# Redesigning an antibody against a Rhodospirillum rubrum DUF3572 protein

The target is a DUF3572 domain-containing protein from Rhodospirillum rubrum.

Target sequence: MAPRSSLTPPDAAQALALRALTEIAGDDDLLGRFLVQTGCGPDALRRRITDPAFLGAVLDFILESDATVTRIALALDVPPGRLATARSLLPGATPEGSP

Starting antibody Fv, numbered sequentially along each chain: VH: EVKLEESGGGLVQPGGSMKLSCAASGFDISIFKMDWVRQSPEKGLEWVAEINIGAHNYAIHYAESVKGRFTVSRDDSKSSVYLQMNSLRAEDTGIYYCSGVALSYWGQGTLVTVSA VL: QVVLTQSPGIMSASPGEKVTITCSASSSVNSMYWFQQKPGTSPKLWIYSTSNLASGVPARFRGSGSGTSYSLTISRMEAEDAATYYCQQSSNGIRTFGGGTKLEIK

Folding the sequences together gives this model.
């Protein structure tokens, strides 16, 4: 299906997470930390990028550090809160207040 | 199956020019930066150049030894990366590899020989 | 630009011996990558982000280090481990490799 200019909220969340991943992938240090945290080897990355649960893990990585949130939000030209909202729309999101 | 295939190497005289190509299959190169790395018996592995993705305005970095003489480029619609080499010198002789995804994928390499 | 110095340049080890290869950086780096290369083949990513084994790498390999001092260790040498090992770092878009360590089986 061809992309539309207006995506559903889950589709927009996946697109945003992929954009965030491309920011990470363009910075070797950040990519290395992401791969370590997620347990995703570099050779598996190309297969995982189409998995919405994996894209949720991208946002989890970013959201663990205020510095990373700030950096990625600036690079993507979005409000920092947009990253947290996008996370809530992807598989594997933890309900608010857990643990 | 991921495959990177370099081509375009061969014999060239000092001062000459040559263009290398790298064709990728089995993954979407448009979301990964790509590198050229060369190898010679004298210097071992030597990074040559990197080209980032469109989201990073195709930012490019070169090793100091090739800056001003080499130009890296990419055409994501053709899943390809290129290395234009000008003003070639004997010390540019070596096997040239295309590599991507934090250097986790490598091609077989293409031999460039710069000799009078 | 960061210069990586590997030591030793060449070494031999008997089966079952512990092997340690070192990589010293001219200035502090955030992580180190290691590559294995056998004659006539392309380099293979072996260890990424200092201590993580790439896919298919035997558990006898270990990477460690920080700052300017990094190492690759094989707990028990096997004949198939004979190869050349290179360390590599990336800083501000500039990558550099160590000179390599040729590891031979006795």

Every structure and outcome here comes from computation, and none from a laboratory measurement.

Round 1. Heavy F27, in CDR-H1, rests against target R46 and is changed to methionine. F27M is predicted to weaken binding, so the starting design remains the reference, the best so far. Methionine still reaches R46, but a flat aromatic ring probably supports the arginine better than a flexible chain does.

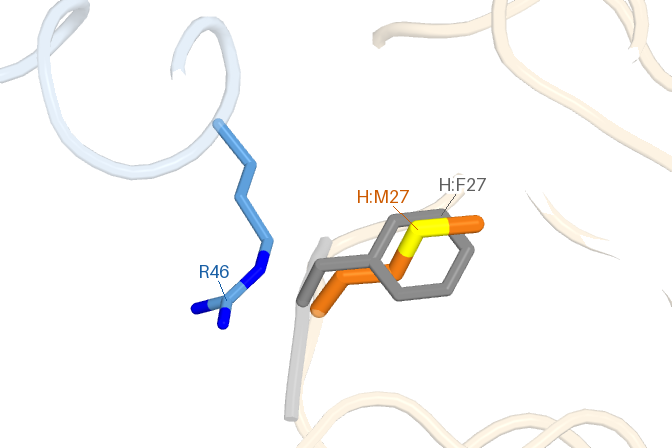
Heavy F27M beside target R46, with the old side chain in gray, the new one in orange and target residues in blue. Only one of the repeated predictions is pictured each time, with dashes for its possible hydrogen bonds; only those that persist from model to model count as bonds in the text.

Round 2. The replacement is light R95P, in CDR-L3, where the arginine forms a salt bridge with target D28. Introduced into the reference, it produces a large loss in predicted binding and is dropped. The variant cannot be placed reliably on the target. The charge is gone, but proline also restricts the backbone and removes its amide hydrogen, so a distorted loop may be the real cost.

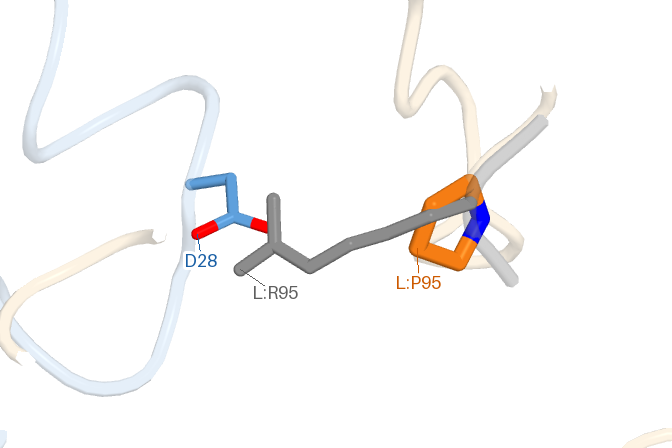
Light R95P and target D28, with the variant laid onto the earlier design's pose.

Round 3. Heavy I31E alters a CDR-H1 isoleucine that lies against target T22 and I49. The likely effect is that binding gets much weaker, and the isoleucine stays. No trustworthy pose emerges, leaving no new contacts to inspect. A plausible reason is that glutamate must give up water to sit on this largely nonpolar patch, with no positive partner to compensate.

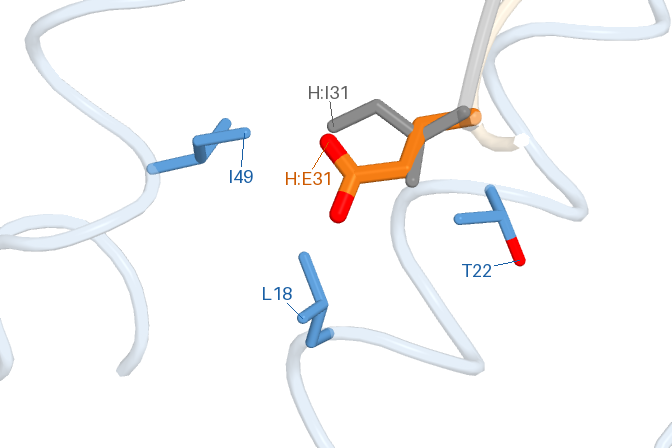
Heavy I31E with target L18, T22 and I49.

Round 4. Heavy Y105, in CDR-H3, touches target D43 and R46 and hydrogen-bonds to the D43 backbone. Replacing it with leucine is predicted to strengthen binding, and Y105L joins the reference. The leucine makes no consistent contact of its own here, but heavy A55 now meets target T22 and light Y48 meets target L35. Removing the bulky ring may let the antibody settle better elsewhere, outweighing the lost hydrogen bond.

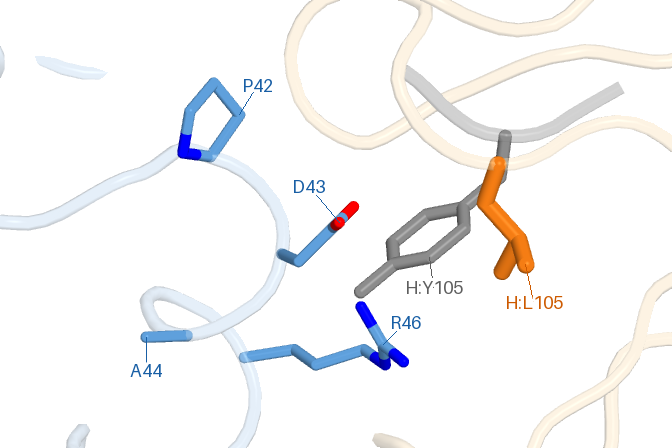
Heavy Y105L with target P42, D43, A44 and R46.

Round 5. Light R95H returns to the arginine that pairs with target D28. In the updated reference, it produces essentially no net change in predicted binding and is not kept. Histidine only grazes D28, so this salt bridge appears dispensable. That suggests the trouble in round 2 came from proline itself more than from the missing charge.

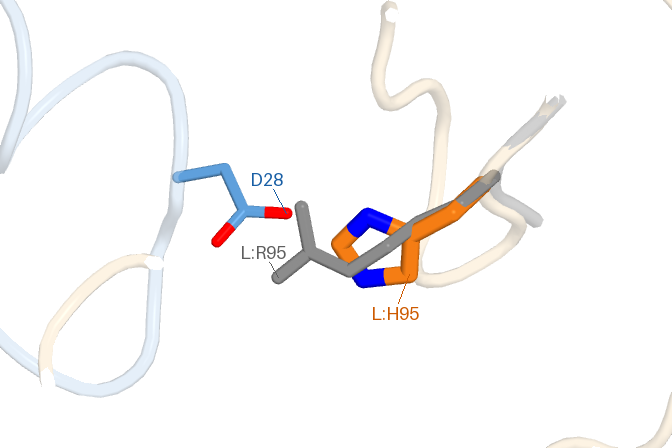
Light R95H beside target D28.

Round 6. Heavy I31N puts asparagine in place of the isoleucine touching target T22 and I49. The likely effect is that binding gets weaker, and the reference stands. Asparagine reaches both of the same residues, but offers them a polar amide. Taken with the glutamate result, this points to a preference for a hydrophobic side chain, with charge apparently more costly than polarity alone.

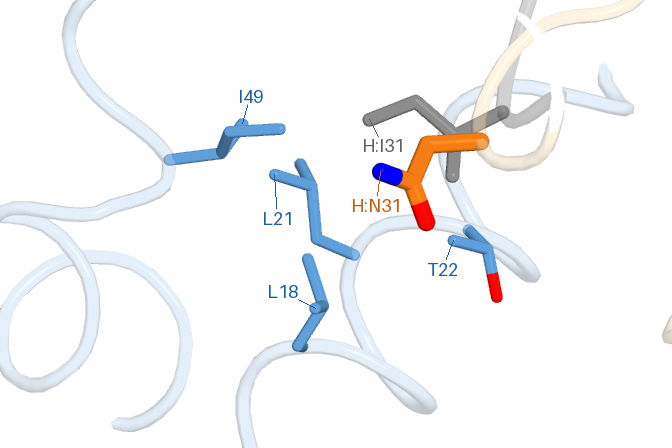
Heavy I31N with target L18, L21, T22 and I49.

Round 7. Light N52, in CDR-L2, only brushes target V36 and is changed to aspartate. N52D is expected to weaken binding and is set aside. The aspartate is just as marginally involved, so the contacts do not explain the loss. Extra negative charge may be unwelcome near a binding surface that already carries several aspartates.

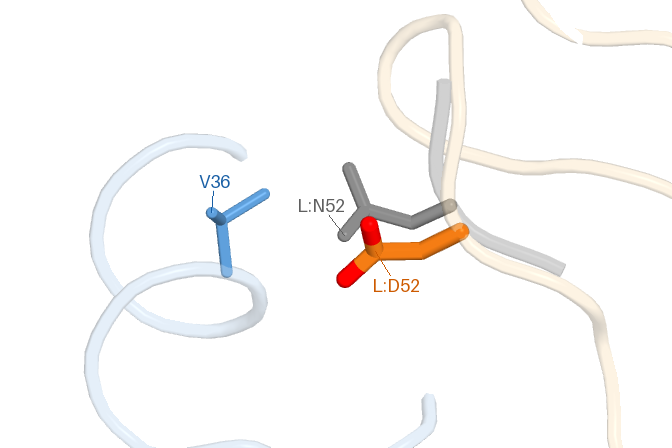
Light N52D near target V36.

Round 8. Heavy S104V alters a CDR-H3 serine that sits against target P42. Introduced into the reference, it produces a large loss in modelled binding and is discarded. Valine still touches P42, but contacts shift elsewhere. Heavy N52 loses its hydrogen bond to the target G26 backbone while heavy K33 gains one, and heavy A55 leaves target T22. Heavy F32 and L105 pick up target I49 and R46, respectively. The branched side chain may be too bulky for this spot, nudging the antibody into a poorer fit.

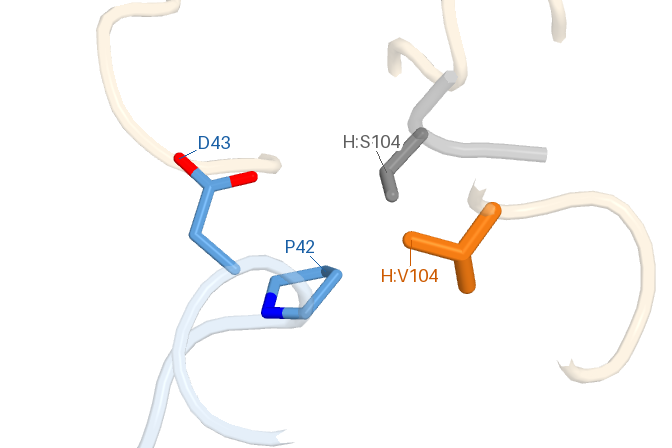
Heavy S104V with target P42 and D43.

Round 9. Heavy K33, in CDR-H1, lies against target G26 and forms a salt bridge with target D28. The likely effect of K33H is that binding gets much weaker, so lysine is retained. Histidine contacts target T22 instead, heavy N52 loses its hydrogen bond to the G26 backbone, and heavy A55 loses touch with T22. Although the salt bridge disappears, the wider rearrangement suggests that a rigid ring fits badly here and displaces its neighbors.

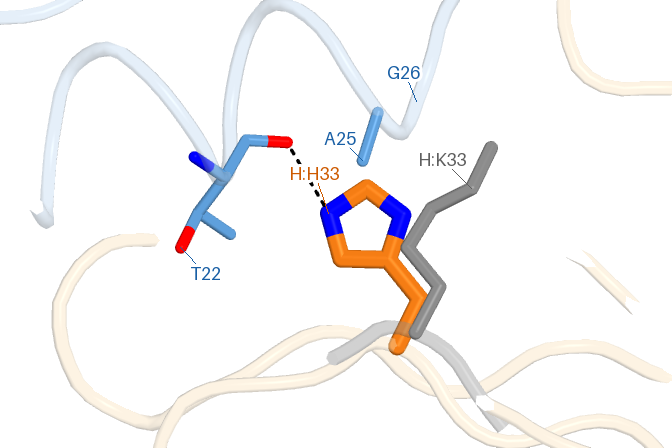
Heavy K33H with target T22, A25 and G26, with the old binder laid onto the new pose.

Round 10. Light S90, in CDR-L3, touches target D28 and hydrogen-bonds to it. The replacement S90K is predicted to weaken binding and is not adopted. Lysine does form a salt bridge with D28, and new contacts appear at target D27 and D43. However, light R95 loses its own bridge to D28, and light N30 loses a hydrogen bond to target D29. The long side chain probably crowds a well-attended aspartate, trading one ion pair for another while disturbing the surroundings.

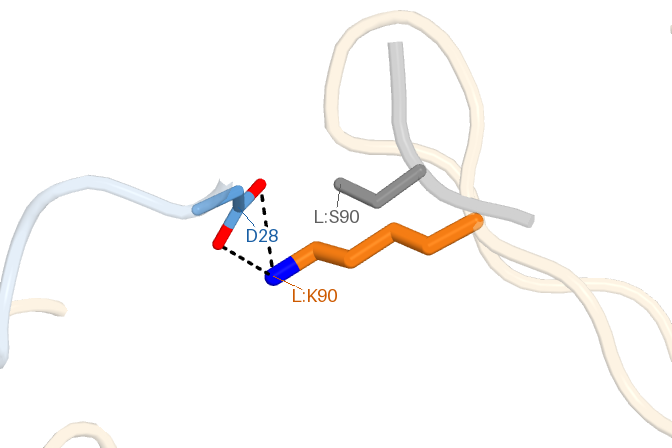
Light S90K beside target D28.

Round 11. Heavy A102L alters a CDR-H3 alanine that only skims target L31 and P42. Introduced into the reference, it produces a gain in predicted binding and is carried forward with heavy Y105L. Leucine nestles against target D28 and L31, and heavy S104 gains a hydrogen bond to target R46. Light S90 lets go of D28, and light Y48 of target L35. Filling spare room beside the nonpolar L31 probably more than pays for those losses.

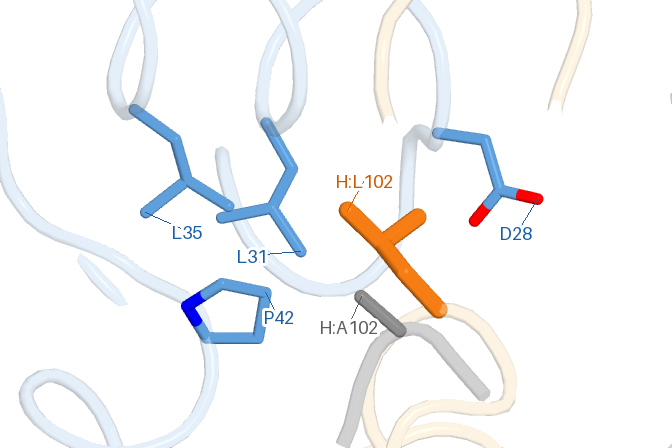
Heavy A102L with target D28, L31, L35 and P42.

Round 12. Heavy I53, in CDR-H2, leans on target T22 and is changed to asparagine. The likely effect of I53N is that binding gets stronger, and it enters the reference. Asparagine keeps the contact and adds a hydrogen bond to the T22 backbone, while heavy H56 gives up its bond there. Heavy K33 gains a hydrogen bond to the target G26 backbone, and heavy I31 moves off T22. An amide seems to suit the accessible backbone near the end of this helix, where isoleucine could offer only nonpolar contact.

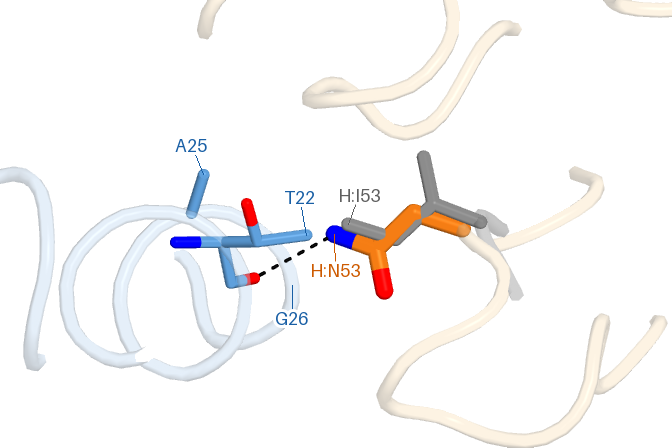
Heavy I53N with target T22, A25 and G26.

Round 13. Heavy K33 now touches target G26 and D28, with a hydrogen bond to the G26 backbone and a salt bridge to D28. K33I leaves predicted binding about unchanged and is not kept. Isoleucine retains only the G26 contact, while heavy I31 returns to target T22. The lysine's charge therefore looks optional, perhaps because its polar bonds barely repay the cost of shedding water. Histidine's poor showing is more plausibly a matter of shape, although it was tried in an earlier reference.

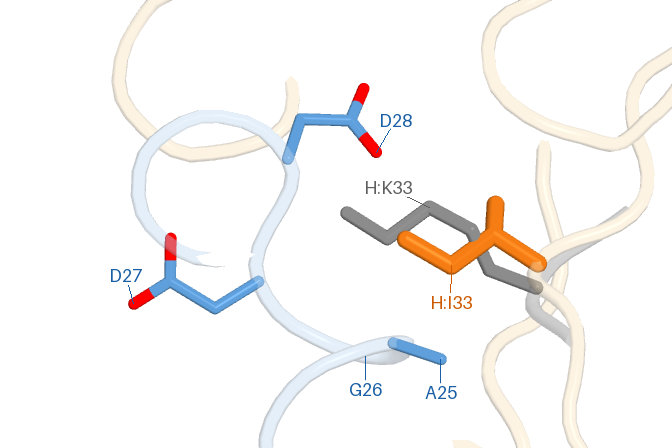
Heavy K33I with target A25, G26, D27 and D28.

Round 14. Light Y48I alters a framework tyrosine lying against target P42. In the reference, it produces no clear net change in computed binding, so tyrosine stays. Isoleucine also covers P42, though light L45 loses contact with that proline and heavy K33 loses its hydrogen bond to target G26. Nonpolar cover seems sufficient here, with no need for an aromatic ring.

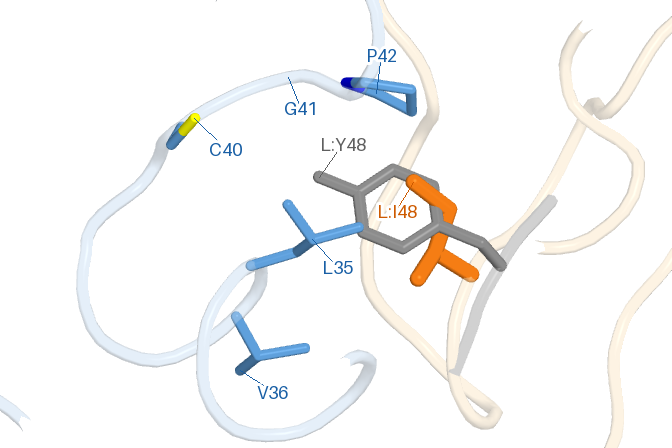
Light Y48I with target L35, V36, C40, G41 and P42.

Round 15. Heavy S30, in CDR-H1, makes only glancing contact with target T22. The likely effect of S30K is that binding gets neither stronger nor weaker, and the reference is unaltered. Lysine finds no lasting partner, although neighboring heavy I31 regains T22. The side chain probably points into solvent, where its charge matters little.

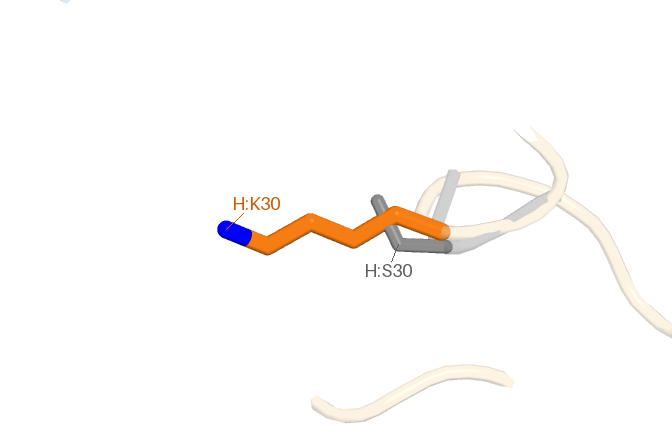
Heavy S30K, with no target residue close enough to be drawn.

Round 16. Heavy L102 sits against target D28 and L31 and is changed to tyrosine. L102Y is predicted to leave binding about the same and is not taken up. Tyrosine keeps those contacts, extends to target G32, L35 and P42, and hydrogen-bonds to the G32 backbone. Meanwhile, heavy K33 loses its hydrogen bond to target G26, and heavy S104 loses its bond to target R46. The broader footprint appears to be offset by what the ring disturbs.

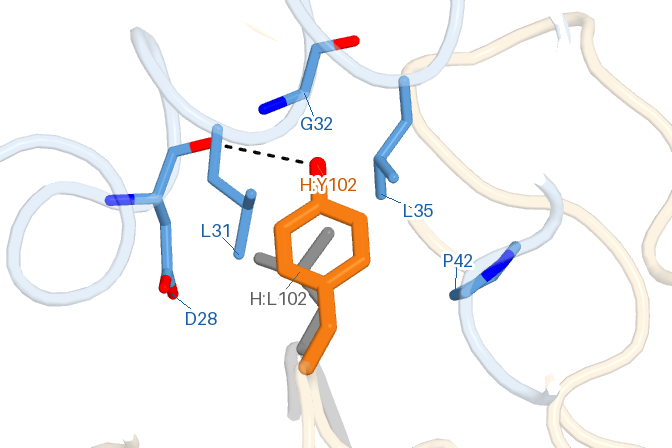
Heavy L102Y with target D28, L31, G32, L35 and P42.

The best design overall carries heavy I53N/A102L/Y105L. Its predicted binding is far stronger than that of the start, and its interface is modelled with confidence.

Final sequence: VH: EVKLEESGGGLVQPGGSMKLSCAASGFDISIFKMDWVRQSPEKGLEWVAEINNGAHNYAIHYAESVKGRFTVSRDDSKSSVYLQMNSLRAEDTGIYYCSGVLLSLWGQGTLVTVSA VL: QVVLTQSPGIMSASPGEKVTITCSASSSVNSMYWFQQKPGTSPKLWIYSTSNLASGVPARFRGSGSGTSYSLTISRMEAEDAATYYCQQSSNGIRTFGGGTKLEIK

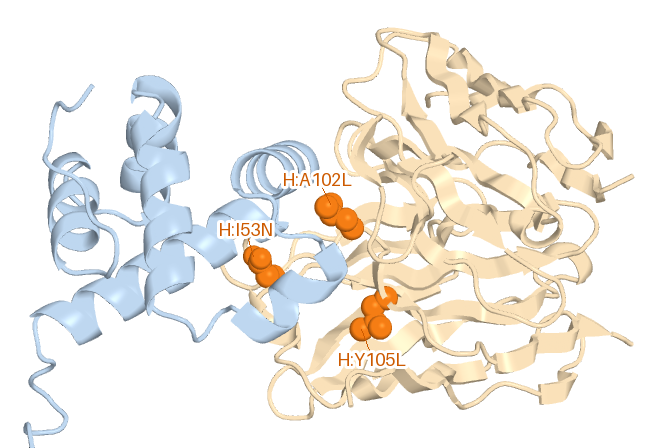
The whole final complex, with the target in pale blue, the binder in pale orange and the side chains that differ from the start as orange spheres.

For this target, the predictions favor an interface carried mainly by the heavy chain. Heavy 31 needs a hydrophobic side chain, here isoleucine, against target L18 and I49. Heavy 102 benefits from more bulk than alanine beside target L31, with leucine and tyrosine doing about equally well. Along the target backbone from T22 to G26, hydrogen-bonding groups are favored, notably asparagine at heavy 53, alongside heavy N52 and H56.

Around target P42 and R46, the predictions prefer phenylalanine to methionine at heavy 27, a small serine at heavy 104, and leucine to tyrosine at heavy 105, which touches R46 in the final model. Light 48 can cover P42 with either tyrosine or isoleucine. Heavy K33 and light R95 both pair with target D28, yet either salt bridge can be given up singly with little predicted cost.

The replacements to avoid, by these predictions, are polar or acidic residues at heavy 31, histidine at heavy 33, valine at heavy 104, proline at light 95, aspartate at light 52 and a further lysine beside D28 at light 90. Throughout, the models appear to reward a side chain that fits without unsettling its neighbors more than one that simply adds contacts or charge.